# Editing a minibinder against an alcohol dehydrogenase-like domain

The binder covers a largely hydrophobic surface of its target, an alcohol dehydrogenase-like C-terminal domain-containing protein from Moraxellaceae. This surface combines an alanine-rich helix, neighbouring strands with aromatic side chains, and a loop leading into another helix. The 88-residue minibinder meets it mainly through helices 3 and 4.

Target sequence: MITAASSSVGLAAIQIAEAAGAKVIASTQTIEKKQRLLDLGVKDVIASEDEPDLYEALVLRLGGEHLDVAFDAVGGPHIEQIAKAMSVAGTMVMHGALSPENTPFPLKIALRKSLTMRGFLFLEVLHDPVLRGASQTIYSEQYRCRISSSSDRPLL

Starting binder sequence: PSLSDLFDQMAPLLARVLASLSPESRERHLRAISEARERAERTERVADYVRPVNRAAAEAPPSDEDREEIAKILAGLVLLEAIILARQ

The predicted pose of the binder on its target:
């Protein structure tokens, strides 16, 4: 899964994932942004404006499968909904914090599914002195959760 | 799949992004990339590539356009690593 998919980074991530042979489910905020992604040839797109229940929107597109990788730039409360749709031993890559809301850690789901949740800081925040200080905490890996892995074909 | 395989799969995107950077920003990032790639190839970890590149950009902030293109490269490497590992 790739969130904030209409962004410059999100569009690049979709292209990389498709070139790597992964099935992509993209998400964005508005129906207008969803339509632009559909026009570009992205097959599975969720707009939160149109489908506010993210878990149900994911299940509809997954066809009984699960997310092996989530690539999330948004954070906030939808993290739990993504985690509910993830495969056993799935990996969530958190690379942004576009949501102004707190990001609750989905503890029971992460334990049950052996999820890996990893933060990566990219350059968009580095020239902000407040956010630059926070980047050192991200590298401490204090938010990571790990259990054994699965070997099935990845879904993004 | 080695880290070298990841860089080879990213090579077309990396070439486009490096060509889009300003000459000054390109030179700084090429040096940081070369050093970070050498370290990451020894450890086989994408994180050992991302950290030094972010540090170099913090010390000499790129333009807004260059910052966005660099973020695409780093995000792409992290995502591609996750996809390849999930196939194992």
């Amino acid at each position: 899964m790739i969130t904030a998919a209409s962004s410059s980074v999100g569009l690049a991530a979709i292209q990389i994932a498709e070139a790597a042979g992964a099935k992509v489910i993209a998400s964005t905020q508005t129906i207008e942004k969803k339509q632009r992604l559909l026009d570009l040839g992205v097959k599975d797109v969720i707009a939160s404006e149109d489908e506010p229940d993210l878990y149900e929107a994911l299940v509809l597109r997954l066809g009984g499968e699960h997310l092996d990788v989530a690539f999330d730039a948004v954070g906030g409360p939808h993290i739990e909904q993504i985690a509910k749709a993830m495969s056993v031993a799935g990996t969530m890559v958190m690379h942004g914090a576009l949501s102004p809301e707190n990001t609750p850690f989905p503890l029971k789901i992460a334990l049950r599914k052996s999820l890996t949740m990893r933060g990566f800081l990219f350059l968009e925040v580095l020239h902000d002195p407040v956010l630059r200080g926070a980047s050192q905490t991200i590298y401490s890996e204090q938010y990571r959760c790990r259990i054994s892995s699965s070997s099935d074909r990845p879904l993004l | 799949p080695s880290l070298s395989d990841l860089f080879d799969q990213m090579a077309p995107l990396l070439a486009r992004v490096l060509a889009s950077l300003s000459p000054e920003s390109r030179e700084r990032h090429l040096r940081a990339i070369s050093e970070a790639r050498e370290r990451a190839e020894r450890t086989e970890r994408v994180a050992d590539y991302v950290r030094p590149v972010n540090r170099a950009a913090a010390e000499a902030p790129p333009s807004d356009e260059d910052r966005e293109e660099i973020a695409k490269i780093l995000a792409g490497l992290v995502l591609l690593e996750a996809i390849i590992l999930a196939r194992q």

All structures and binding changes here come from a structure prediction model's assessment of each variant's interface, and none is measured. Each variant is made from the best design so far and compared with it.

## K72L

Binder K72, on helix 4, hydrogen-bonds to target S8 and packs against S8 and A12. With leucine here, predicted affinity falls. The model cannot place the variant reliably, so its contacts are unknown. Leucine is shorter and cannot donate a side-chain hydrogen bond, which may suit this partly polar site poorly.

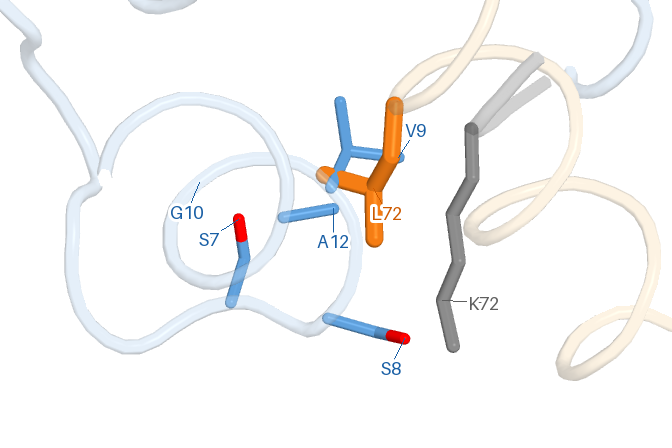
K72L overlaid on the earlier pose, with the old side chain in gray, the new one in orange, and target residues including S8, V9 and A12 in blue. These views use one predicted model apiece and draw its polar contacts as dashes; the text follows the consensus of the predictions, so the two can differ.

## I70K and I83A

Both isoleucines lie on binder helix 4, I70 against target L123 and I83 against target A17 and A20. The pair of edits is predicted to impair binding, and the pose becomes uncertain. Lysine puts a charge beside a leucine, while alanine has less reach toward the target helix. Either could be responsible.

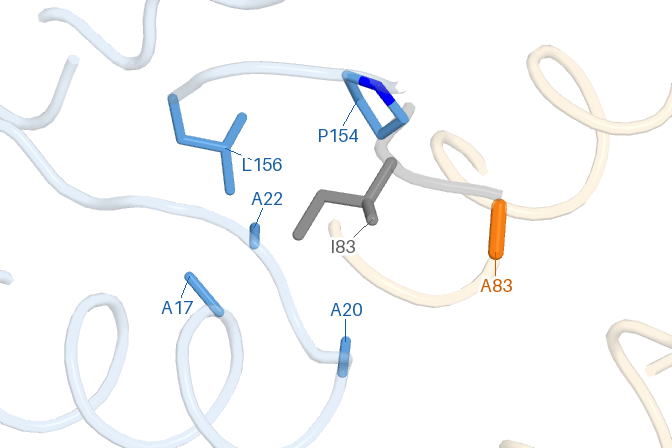
I83A overlaid on the earlier pose, near target A17, A20 and A22.

## L79A

Binder L79 reaches from helix 4 to target A13 and F71, bridging a helix and a strand. Trimming it to alanine is predicted to destabilize the complex. No dependable pose emerges, but a methyl group probably leaves a gap where leucine fits.

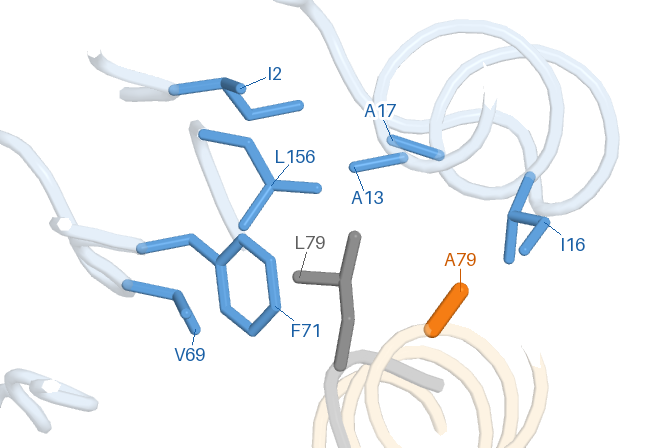
L79A overlaid on the earlier pose, among target A13, I16, V69 and F71.

## G76L and R87Q

On binder helix 4, G76 only grazes target I16, and R87 hydrogen-bonds to the backbone of target A20. This variant ranks worse, with no settled binding mode. Leucine may crowd the target helix, or the shorter glutamine may miss the backbone, and the combined change cannot separate the two.

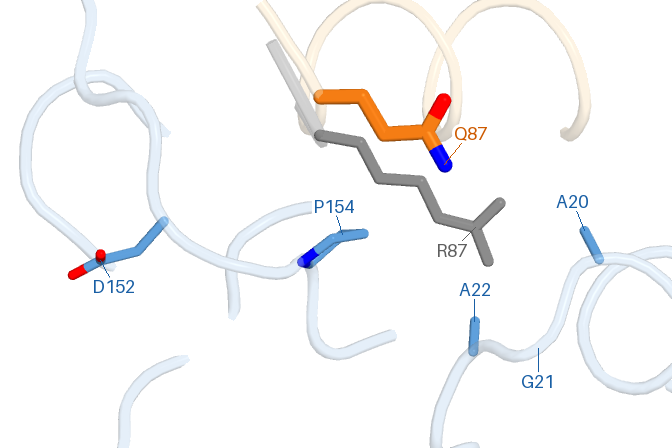
R87Q overlaid on the earlier pose, beside target A20, G21 and A22.

## N54I

Binder N54, on helix 3, hydrogen-bonds to target Y139 and the backbone of L121, and also rests on L123. Isoleucine is predicted to be deleterious. The model is unsure how this variant docks. A likely explanation is that a hydrocarbon side chain leaves the asparagine's polar partners unsatisfied.

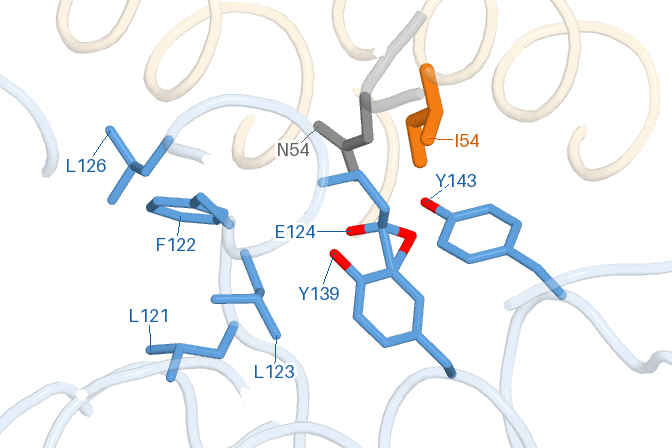
N54I with target L121, F122, L123 and Y139.

## V78G and L79F

Binder V78 sits against target V93, F120 and F122, and its helix 4 neighbour L79 against A13 and F71. Predicted affinity drops when both change, and no reliable pose remains. Glycine removes packing and tends to weaken a helix, while phenylalanine may be too large for its site. Together with L79A, this is consistent with position 79 preferring a leucine-sized residue, although V78G alone could explain the result.

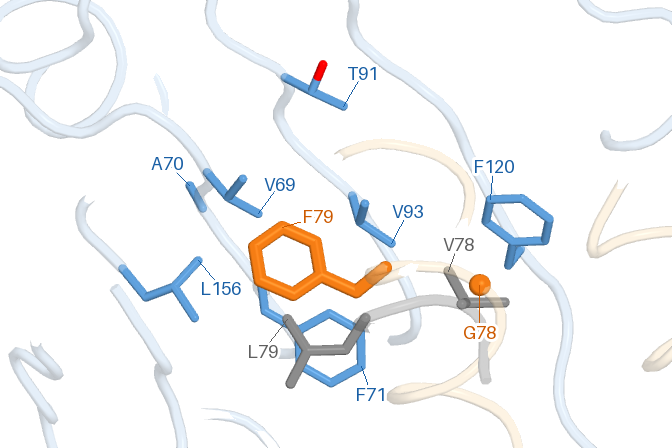
V78G and L79F overlaid on the earlier pose, facing target V69, F71, V93 and F120.

## R67W

Near the start of helix 4, binder R67 lies against target L123. Tryptophan is predicted to impair binding and leaves the docking unresolved. Arginine can pack with its flexible stem while keeping its charge in water, an arrangement that a rigid ring may be unable to copy.

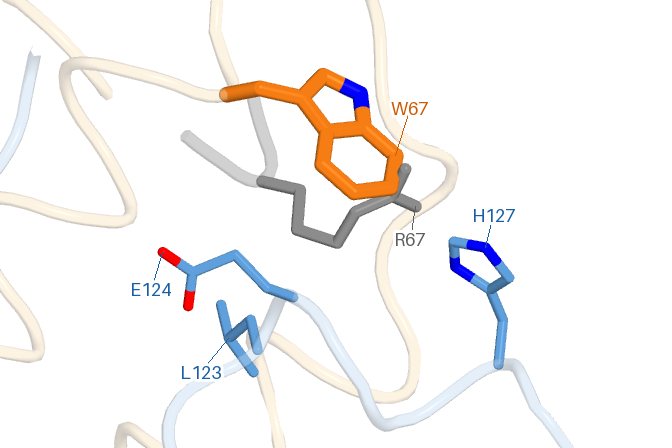
R67W overlaid on the earlier pose, near target L123, E124 and H127.

## R51W

Binder R51, on helix 3, makes only glancing contact with target Y139. The tryptophan variant ranks worse and has no trustworthy pose. So faint an original contact explains little, though the bulky ring may be hard to accommodate.

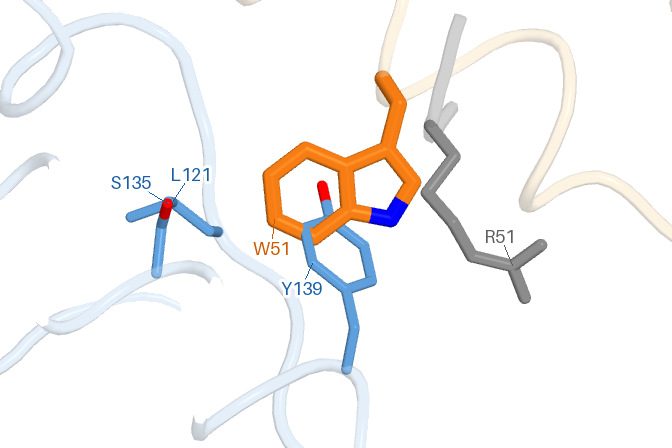
R51W overlaid on the earlier pose, near target L121, S135 and Y139.

## E44G and D64P

Binder E44 is a loop residue with no lasting target contact, and D64, at the start of helix 4, just brushes target H127. Together the edits are predicted to improve binding greatly, and both are carried forward in the new best design so far.

Neither new residue holds a steady contact, but the pose shifts and binder P1 gains packing against target A19. The effect may be conformational, since glycine allows unusual loop geometry and proline often suits a helix's first turn. Both edits also remove a negative charge. Neither can be credited individually.

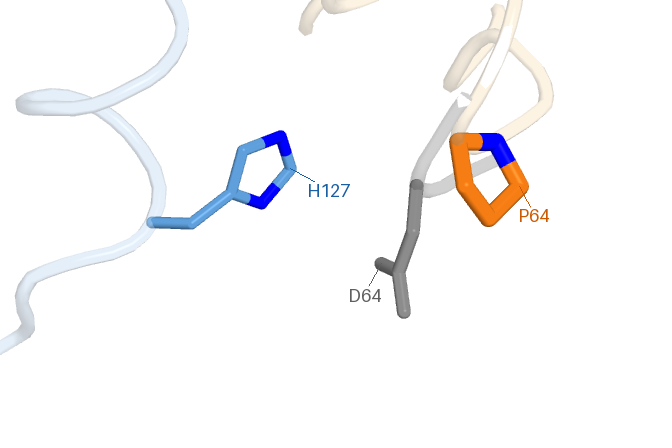
D64P with target H127.

## E68Y and K72L

On binder helix 4, E68 hydrogen-bonds to and packs against target S8, while K72 now lies along S8, V9 and A12. Replacing both makes predicted affinity fall sharply. The model finds no convincing pose. Losing two flexible, charged residues around the serine is a plausible cause. K72L is also unfavorable alone in the starting design, so the share due to E68Y is unknown.

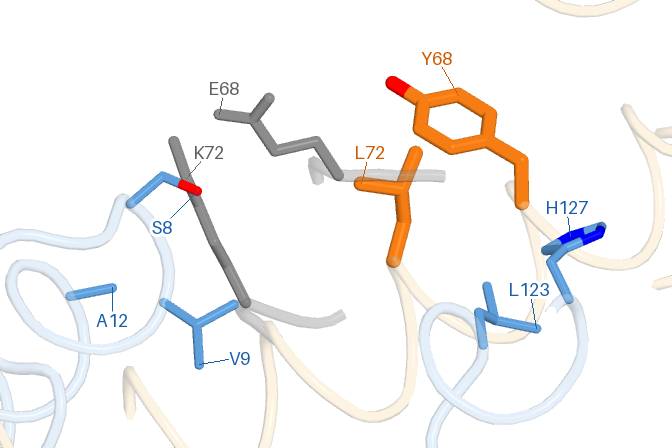
E68Y and K72L overlaid on the earlier pose, near target S8, V9 and A12.

## R51Q and A75G

Binder R51 has no persistent contact in the current pose, whereas A75, on helix 4, packs against target F71. The combination is predicted to be neutral and is not kept. Q51 skims target I147, and G75 lightly touches F71 and F120. The alanine's methyl group may be dispensable, unless the two edits offset each other.

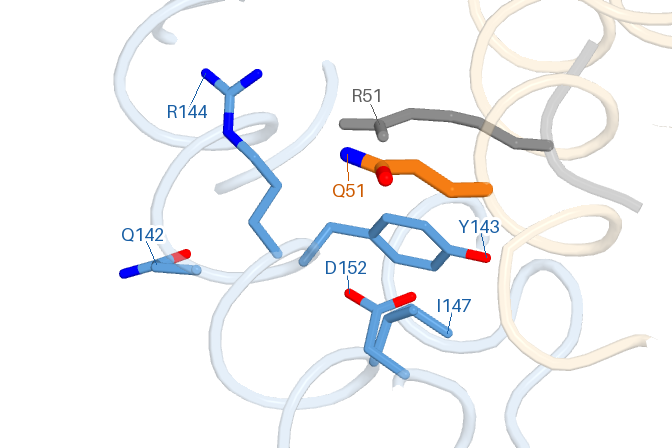
R51Q near target Q142, Y143, R144 and I147.

## R67P and A75S

Binder R67 now packs against target L123 and H127, and A75 against F71. These edits are predicted to destabilize the complex severely. The pose shifts, P67 contacts target E124 instead, and binder A57 loses its packing on L123. S75 still meets F71.

Proline may distort helix 4 and, like tryptophan, lacks arginine's flexible reach. Serine also brings a hydroxyl to a hydrophobic site, so either edit could contribute.

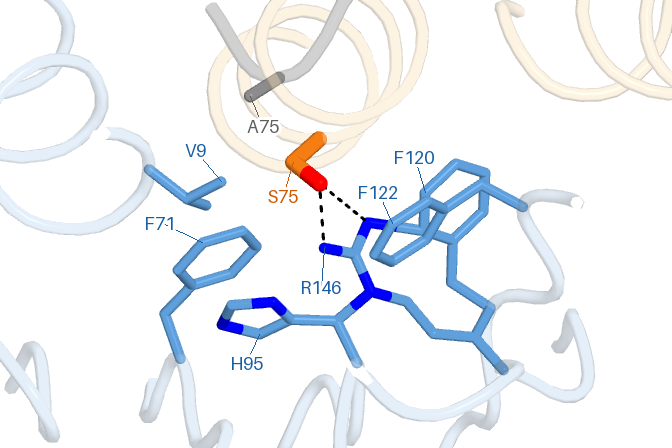
A75S facing target V9, F71, F120 and F122.

## M10Q and A47G

Binder M10, on helix 1, touches target I16 in the starting design but has no stable contact now. A47, on helix 3, rests on target F120. Predicted affinity is essentially unchanged, and the edits are set aside.

Q10 makes no steady contact either, and G47 only grazes target R118. Elsewhere, binder R67 gains a salt bridge to target E124 and loses H127, while binder A57 loses L123. These gains and losses may roughly cancel.

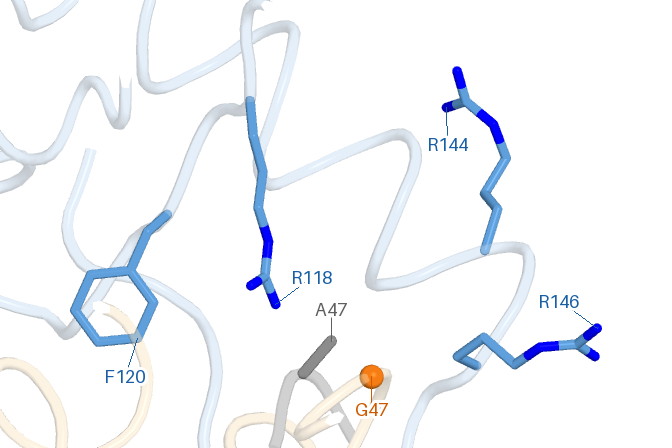
A47G near target R118 and F120.

## A47M and L80I

Binder A47 packs against target F120, and L80, on helix 4, has only faint contact with target I16 and A20. The variant ranks worse. M47 still meets F120 and I80 packs against I16, but binder P1 loses target A19. A larger residue at 47 or a β-branched one at 80 may nudge the binder out of position, though the contacts do not settle the cause.

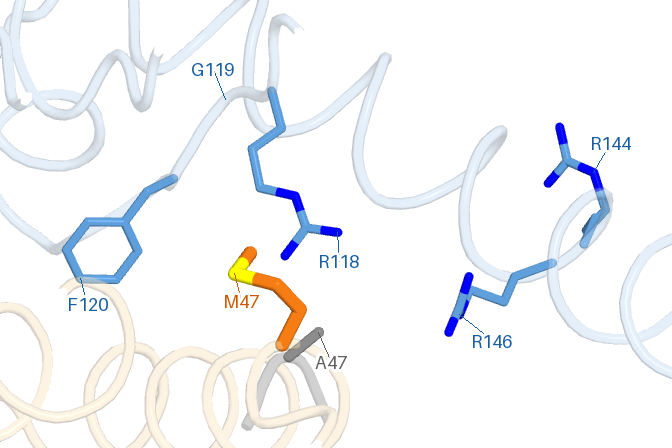
A47M near target R118, G119 and F120.

## L85R

Binder L85, near the end of helix 4, has no consistent contact with the target. Arginine is predicted to be beneficial, and the edit is kept. R85 makes no steady target contact either, so direct interactions do not explain the gain. Replacing a possibly exposed leucine with a charged, helix-friendly residue may favor the binder's fold.

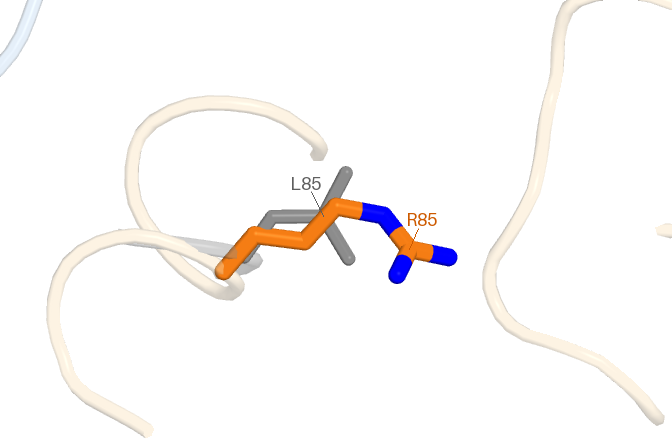
L85R, with no target residue close enough to be drawn.

## The final design

The best design overall carries E44G, D64P and L85R. It ranks far better than the start, and its predicted interface is confident.

Final binder sequence: PSLSDLFDQMAPLLARVLASLSPESRERHLRAISEARERAERTGRVADYVRPVNRAAAEAPPSPEDREEIAKILAGLVLLEAIIRARQ

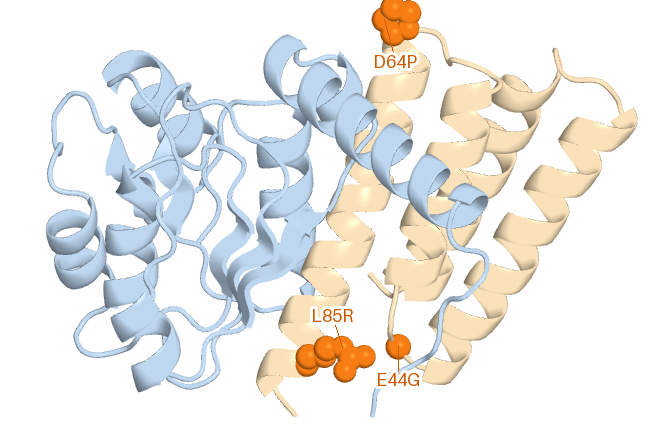
The final complex, with the target in pale blue, the binder in pale orange, and side chains that differ from the start as orange spheres.

## What this target wants

The predictions favor a hydrophobic face on binder helix 4. L74, A75 and V78 cover the target's aromatic patch of F71, F120 and F122. L79 bridges target A13 and F71, A82 meets V69, and I83 meets A17 and A20. Leucine at 79 is favored over alanine, while the evidence for V78, I83 and I70 comes only from paired edits. Binder A47 and V50 extend the aromatic packing, and A57, R67 and I70 surround target L123. Small residues appear sufficient at 47 and 75.

Around this core, the predictions favor polar side chains: binder N54 for the target L121 backbone, E68 and K72 beside target S8, and R87 for the backbone of target A20 and G21. Binder E81 also forms a salt bridge with target R118 in the final model, though no variant tests it.

The predictions disfavor hydrophobic replacements at 54 and 72, tryptophan at 51 or 67, and R67P combined with A75S. The predicted gains all come from positions without steady target contacts, which suggests keeping the contact face intact while adjusting loops, helix starts and outward-facing residues.